The target is a DUF86 domain-containing protein from a Latescibacteria bacterium.

Target sequence: MVQVKELDRISSAIGDIERFFDDMSRMRICEEVSEEDLKGFYAASMVLLAVINRAIDLANEVILLYGWEEPFSYAEAFRVLERQEVIDKDLCRRLVVLVRLRNFLSHEYHRATERDIRQACELIGSVREFVAAVEDWIKRYGGQ

Starting minibinder sequence: MTDAERYRELAEEVGRESPRVGAAILVKHLADDRSPEGERLRREGERVLAQVTPRQRRLLIAVA

A model of the two together, with the target as the first chain:
Amino acid sequence: MVQVKELDRISSAIGDIERFFDDMSRMRICEEVSEEDLKGFYAASMVLLAVINRAIDLANEVILLYGWEEPFSYAEAFRVLERQEVIDKDLCRRLVVLVRLRNFLSHEYHRATERDIRQACELIGSVREFVAAVEDWIKRYGGQ
Amino acid sequence: MTDAERYRELAEEVGRESPRVGAAILVKHLADDRSPEGERLRREGERVLAQVTPRQRRLLIAVA
Repeated sequence: MVQVKELDRISSAIGDIERFFDDMSRMRICEEVSEEDLKGFYAASMVLLAVINRAIDLANEVILLYGWEEPFSYAEAFRVLERQEVIDKDLCRRLVVLVRLRNFLSHEYHRATERDIRQACELIGSVREFVAAVEDWIKRYGGQ
Repeated sequence: MTDAERYRELAEEVGRESPRVGAAILVKHLADDRSPEGERLRREGERVLAQVTPRQRRLLIAVA
């Protein structure tokens, strides 16, 4: 039987991710990356961090839904999903890079650079691919 | 027991943990029920699902 709470949380995480991408578009987050625009720089850092955090939440809820091995780190969450074939190797690699950037953005805000934000912007589309892969998986297999 | 009655009971039970999942059950499984009760329950489910994005709606219905 599919766990109702996990399914609700997965649906919510997908909705939040959609909202954050809409926010990024409206705020032009990845179009105007400059350390000289402090408000824009911090806004980009915050929204990118939010997207990555919700992607990690989504990964963990999928793992709980199917009762797979509990990951020992945020990056391992995506590797669990790769081993179960929810996502492929290339997508997993890109999501793991985003986790590393997330750790930097979360702990070293004052040291984050324009380059760090640009790298996150280049890879953040991987979260859209991840959401699509999760949707396809759940539609195909439902719950346990 | 009728289909509408069965799915009403299931949706109520599931809905205690997630009103959205409960609503999706009604919309999915009563989609073709032409009885007055079936139509009422489906409309109630649609009202709840109106608060989520189209993407969330599609996922919830697909797995209900």

All structures and binding effects described here come from computational prediction, not laboratory measurement.

The first step makes two substitutions in the binder's loops, S18L and T53R. Ser18 hydrogen-bonds to the target's Asp8, and Thr53 to its Glu18. What does the pair do to affinity?

Prediction: It reduces it. The variant has no reliable docking position, perhaps because both hydroxyl groups that met target carboxylates are gone. The starting sequence remains the working design.

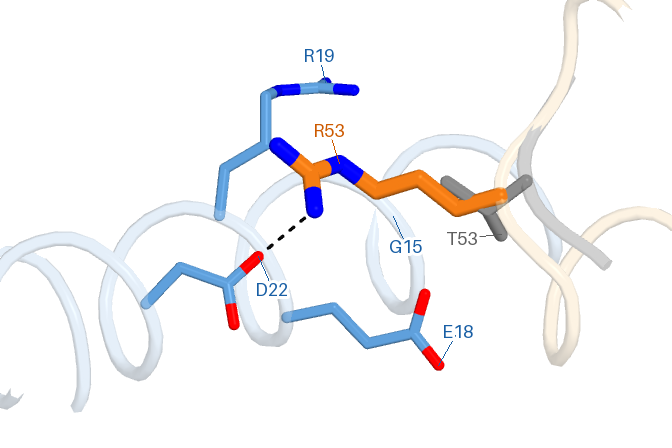
T53R, with the old side chain in gray, the new one in orange, and target residues including Glu18 and Arg19 in blue. Dashes in these pictures mark polar contacts in a single prediction; the discussion ignores those that don't recur across predictions.

Next comes L60E, in the binder's fourth helix, where Leu60 rests against the target's Ser11. Is binding lost?

Prediction: Yes, binding declines, and the complex becomes uncertain. A carboxylate is probably costly to bury where leucine sat.

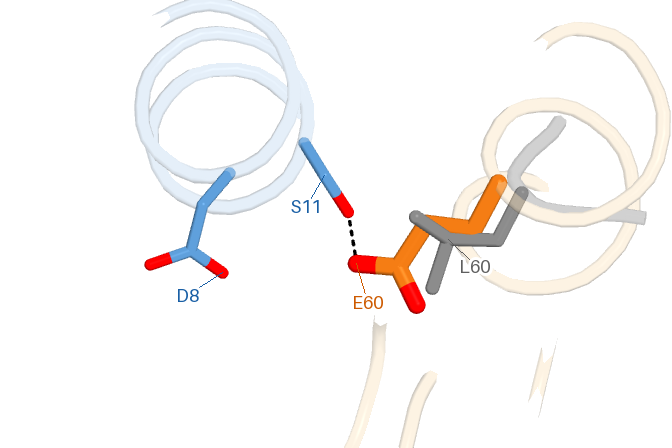
L60E beside target Asp8 and Ser11.

E17R and Q56F come together. The binder's Glu17, in the first helix, touches target Val4 and Lys5. Its Gln56, in the fourth, touches target Gly15 and hydrogen-bonds to the backbone and side chain of Ser11. Is this variant likely to gain or lose affinity?

Prediction: Likely to lose it, with no dependable contacts to inspect. Phenylalanine cannot make glutamine's hydrogen bonds, though the charge reversal at position 17 may also matter.

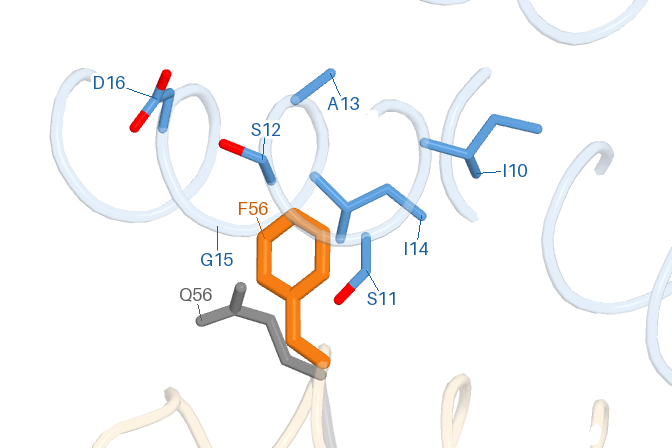
Q56F overlaid on the working design's pose, near target Ser11, Ile14 and Gly15.

R55E reverses a charge on the fourth helix. Arg55 lies against target Ile14 and Glu18 and forms a salt bridge with Glu135. What happens to affinity?

Prediction: It falls. No clear binding arrangement emerges, plausibly because the two target glutamates repel the new one.

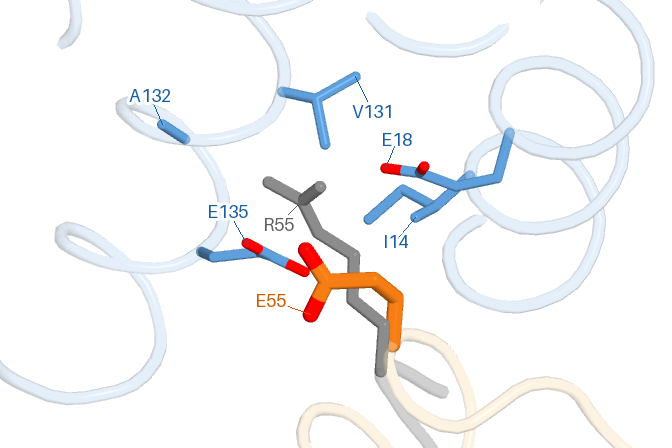
R55E among target Ile14, Glu18 and Glu135.

One turn along that helix, L59V shortens a leucine that touches the target's Ile138. Does binding suffer?

Prediction: No, it improves, and L59V enters the working design. Val59 meets target Ile14 and Glu135 as well as Ile138. Elsewhere, binder Arg55 gains a salt bridge to target Glu18, while binder Arg58 and Val21 settle against target Glu135 and Asp8, respectively. The smaller hydrophobic side chain may let the helix sit more snugly.

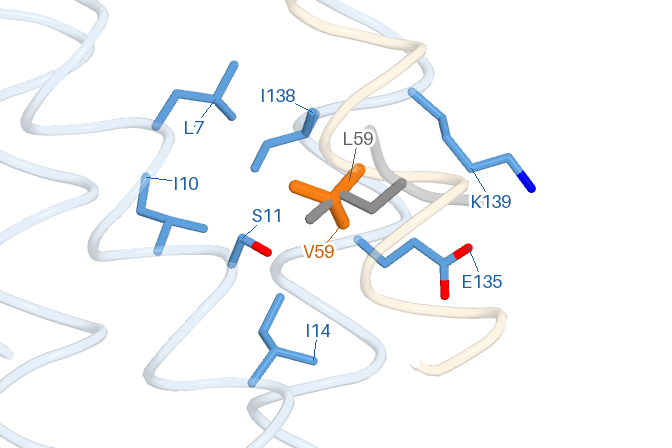
L59V with target Ile14, Glu135 and Ile138.

R55Q puts a neutral amide in place of Arg55, which now bridges target Glu18 and Glu135 and touches Ile14 and Val131. Should we expect a gain or a loss?

Prediction: A loss of affinity, and the binder's placement is doubtful. Glutamine brings no repelling charge, so arginine's positive charge or reach seems valuable in itself.

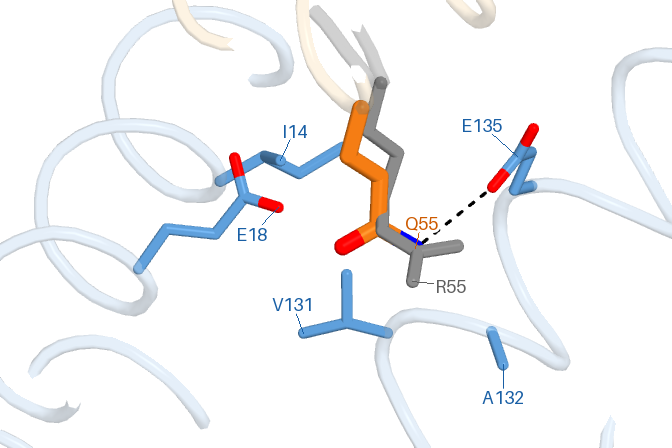
R55Q near target Glu18, Val131 and Glu135.

This step combines T53S and Q56K. Thr53 hydrogen-bonds to target Glu18, while Gln56 bonds to target Ser11 and lies against Ile14 and Gly15. What do these substitutions do to affinity?

Prediction: They reduce it sharply, leaving no trustworthy pose. Serine keeps a hydroxyl, whereas lysine trades an amide for a charge and looks more disruptive, but this step alone cannot separate them.

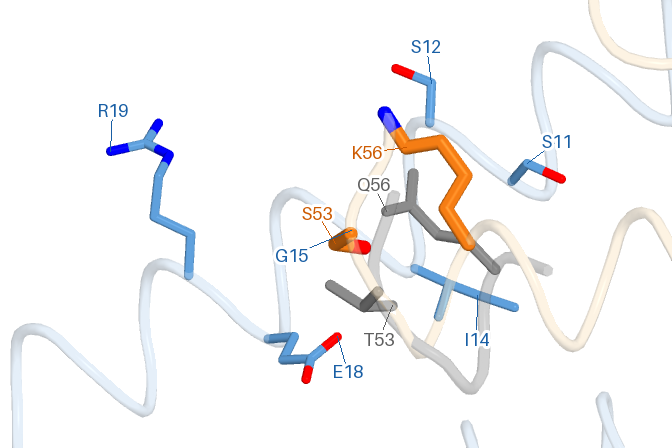
Q56K and T53S facing target Ser11, Gly15 and Glu18.

R55M replaces the arginine between the target's two glutamates, and L60S replaces a leucine touching target Leu7 and Ser11. Is binding lost with this pair?

Prediction: Yes, by a wide margin, and the interface is unresolved. Methionine cannot form salt bridges and serine offers little nonpolar surface, so either could contribute.

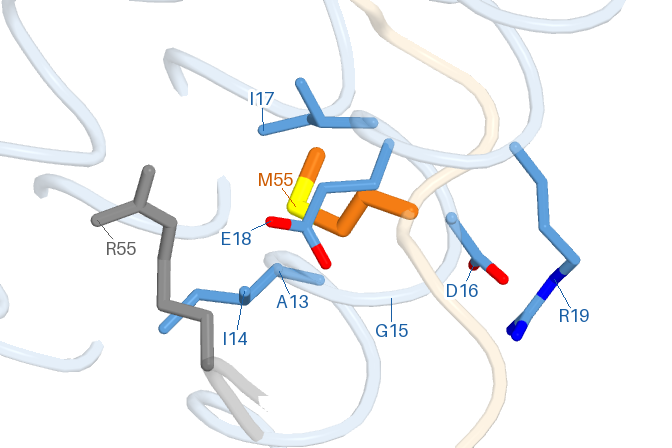
R55M overlaid on the working design's pose, near target Ile14 and Glu18.

R58A and L60M both alter the fourth helix. Arg58 has a salt bridge to target Glu135 but also sits near the positive Lys139, and Leu60 touches target Leu7 and Ser11. Is affinity likely to rise or fall?

Prediction: Likely neither, and the working design stays as it is. Ala58 only grazes target Glu135 and Lys139, while Met60 keeps the Ser11 contact. Removing an attraction and a repulsion together may roughly cancel out, and methionine appears a passable stand-in for leucine.

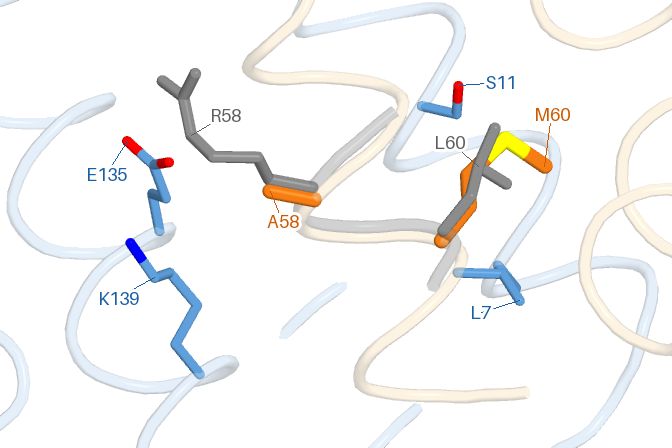
L60M and R58A with target Leu7, Ser11, Glu135 and Lys139.

T53V and R55H change two partners of the target's Glu18, which takes a hydrogen bond from Thr53 and a salt bridge from Arg55. How does affinity respond?

Prediction: It drops steeply, with no convincing bound structure. Valine lacks a hydroxyl, and histidine is shorter than arginine and mostly neutral, so Glu18 may lose both interactions.

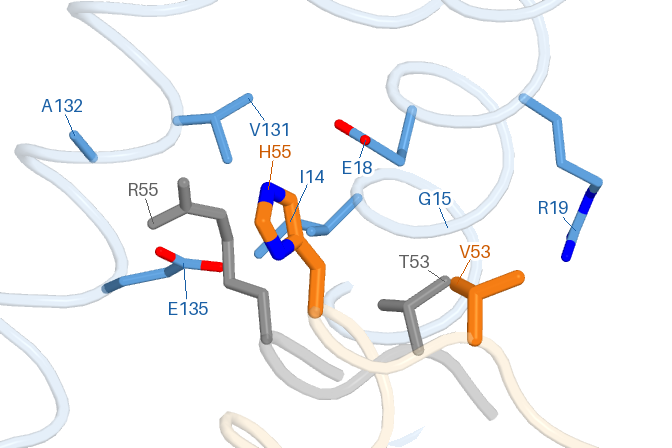
R55H and T53V near target Ile14, Glu18 and Glu135.

V21W enlarges a second-helix valine that sits against target Val4, Leu7 and Asp8. Alongside it, R58K changes an arginine paired with target Glu135. Does binding weaken?

Prediction: Yes, greatly, and the new contacts cannot be assigned. Since lysine keeps the charge and alanine was tolerated at position 58 alongside L60M, crowding by tryptophan is the likelier cause.

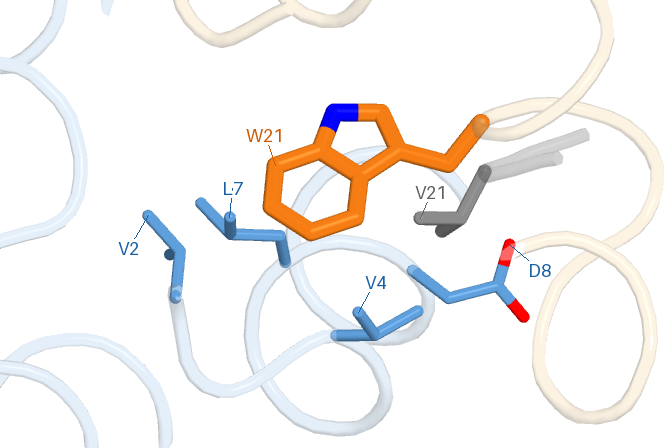
V21W beside target Val4, Leu7 and Asp8.

T53N offers the target's Glu18 an amide in place of threonine's hydrogen-bonding hydroxyl. Is the variant likely to gain or lose affinity?

Prediction: Likely to lose a great deal, with no settled pose. Asparagine can donate hydrogen bonds too, so its length or geometry may not suit this loop.

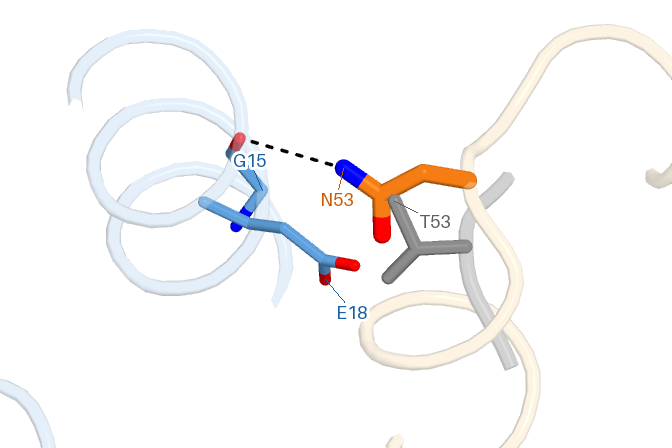
T53N near target Gly15 and Glu18.

V59A trims the valine that touches target Ile14, Glu135 and Ile138. What does that do to affinity?

Prediction: It cuts it severely, and the docking becomes unreliable. Going from leucine to valine helped, but a lone methyl group probably leaves the space between the target's isoleucines underfilled.

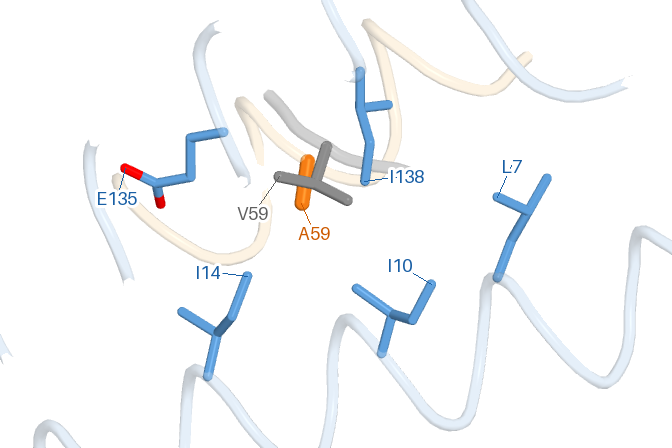
V59A with target Ile14, Glu135 and Ile138.

V59R puts a long, charged side chain where that same valine meets the target's isoleucines and Glu135. Is binding lost?

Prediction: Yes, it declines heavily, and no well-defined complex results. Any attraction to Glu135 is presumably outweighed by forcing bulk and charge into a small, largely hydrophobic site.

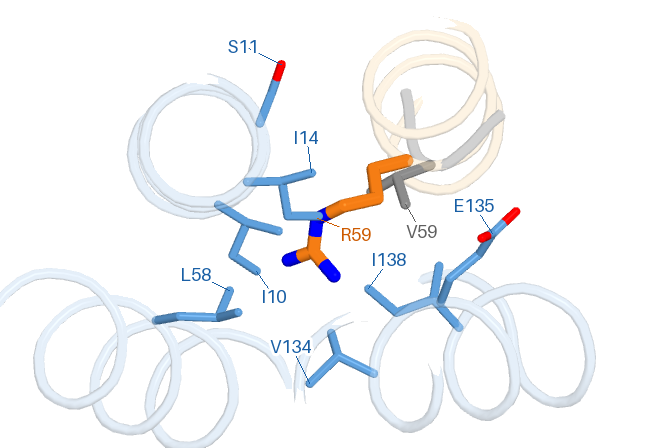
V59R overlaid on the working design's pose, among target Ile14, Glu135 and Ile138.

R55Q returns, this time with A64S. Arg55 pairs with target Glu18 and Glu135, while Ala64, at the binder's tail, only brushes target Leu7. Should affinity go up or down?

Prediction: Far down, without a credible pose. The missing salt bridges probably contribute. The loss exceeds that of R55Q alone, suggesting an added cost from Ser64 that the contacts do not explain.

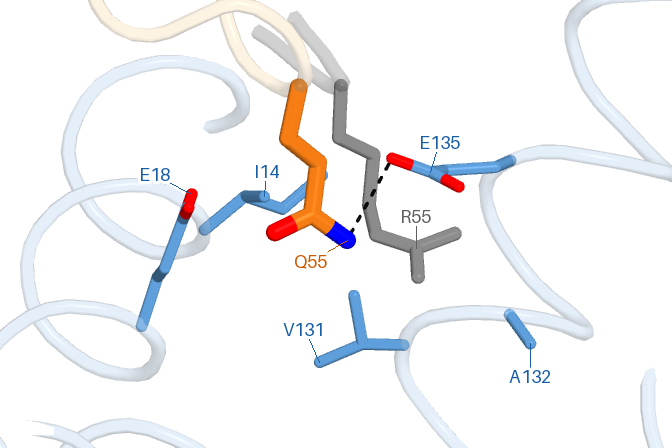
R55Q beside target Ile14, Glu18 and Glu135.

R57H changes a fourth-helix arginine that has no consistent contact with the target. What is the effect on affinity?

Prediction: It stays about the same, and the substitution is not kept. His57 makes no lasting contact either, which probably explains the indifference. A new contact between binder Glu13 and target Met1 brings no evident benefit.

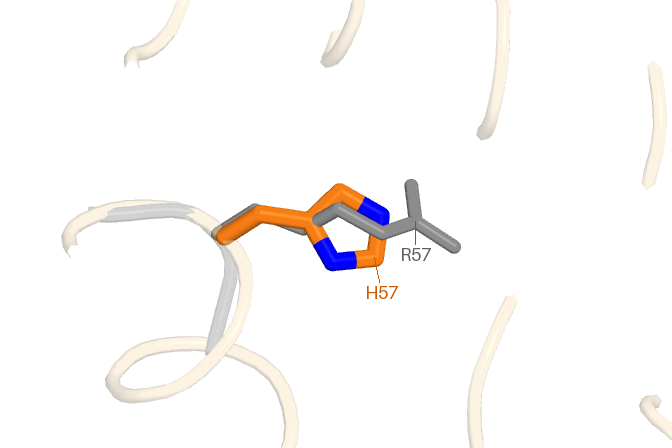
R57H, with no target residue close enough to draw.

T53S, now on its own, removes a methyl group from the loop threonine that hydrogen-bonds to target Glu18. Is binding lost?

Prediction: No, it improves greatly, and T53S joins L59V in the working design. Ser53 keeps the bond to Glu18. Binder Gln56 gives up its packing and side-chain hydrogen bond with target Ser11 but still holds that residue's backbone. These contacts do not explain so large a gain, though a smaller residue might let the loop sit more comfortably. The result also points to Q56K as the problem in the earlier pairing.

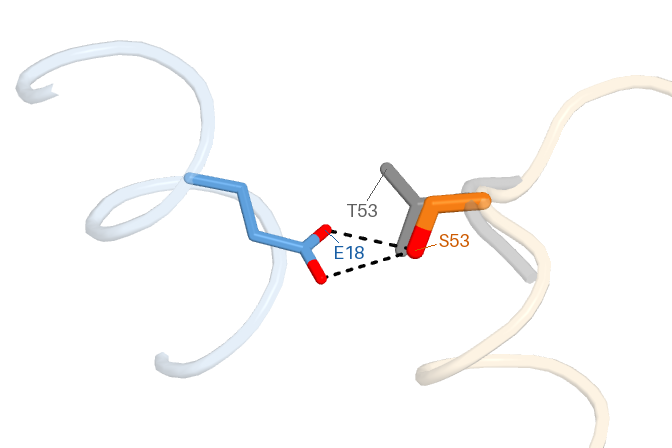
T53S facing target Glu18.

E13R and A62Y are made together. Glu13, in the binder's first helix, has no regular target partner. Ala62, in the fourth, touches target Ile138 and Lys139 and shares a backbone hydrogen bond with Gly143. Is a gain or a loss more likely?

Prediction: A gain in affinity, and both substitutions are kept. Tyr62 lies across target Glu135, Ile138 and Lys139, without the Gly143 bond, and binder Arg58 no longer sits close to the like charge of Lys139. Arg13 finds no stable partner. The ring's broader packing is a plausible cause, but neither substitution is tested alone, and Arg13 could act through longer-range electrostatics.

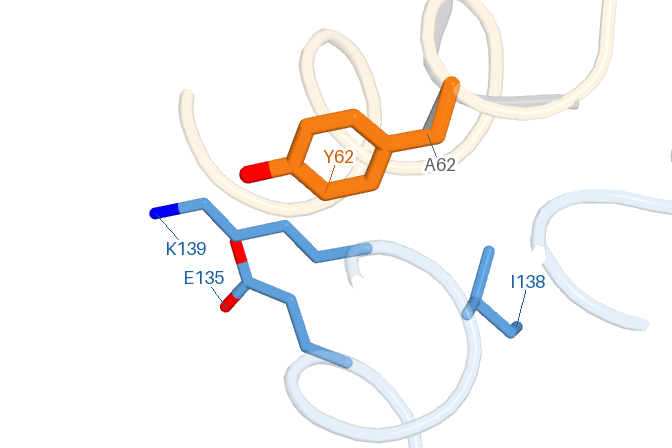
A62Y with target Glu135, Ile138 and Lys139.

The best design overall carries E13R, T53S, L59V and A62Y. It has a confidently modelled interface and is predicted to bind far better than the starting minibinder.

Final sequence: MTDAERYRELAERVGRESPRVGAAILVKHLADDRSPEGERLRREGERVLAQVSPRQRRVLIYVA

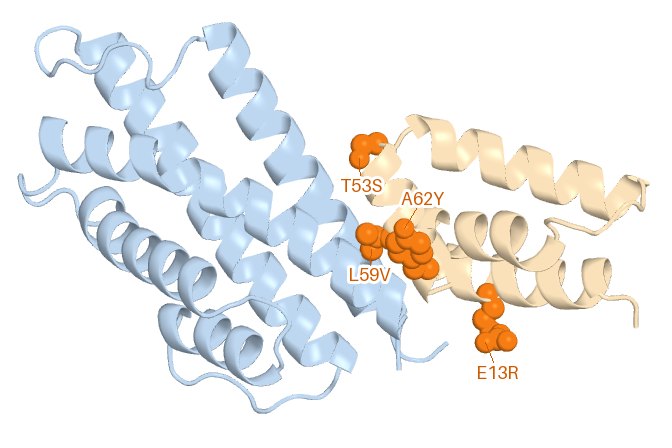
The final complex, with the target in pale blue, the binder in pale orange and the substituted side chains as orange spheres.

For this target, the predictions favor an interface carried by the binder's fourth helix and the loop before it. Position 59 does best with valine against target Ile14 and Ile138: leucine is less suitable, and alanine and arginine are much worse. Position 55 favors arginine, which reaches both target Glu18 and Glu135. Position 53 favors serine's small hydroxyl for Glu18, well ahead of threonine and asparagine. At position 60, a nonpolar side chain suits target Leu7 and Ser11 better than an acid does.

With less certainty, because the evidence comes from paired substitutions, the predictions also favor glutamine at 56 for the backbone of target Ser11, a compact valine at 21 by target Val4 and Leu7, and tyrosine at 62 across target Glu135, Ile138 and Lys139. Binder positions 57 and 58 look more forgiving. The changes to avoid are those that strip the target's glutamates of their partners, bury a new charge, or overfill or hollow out the closely packed positions.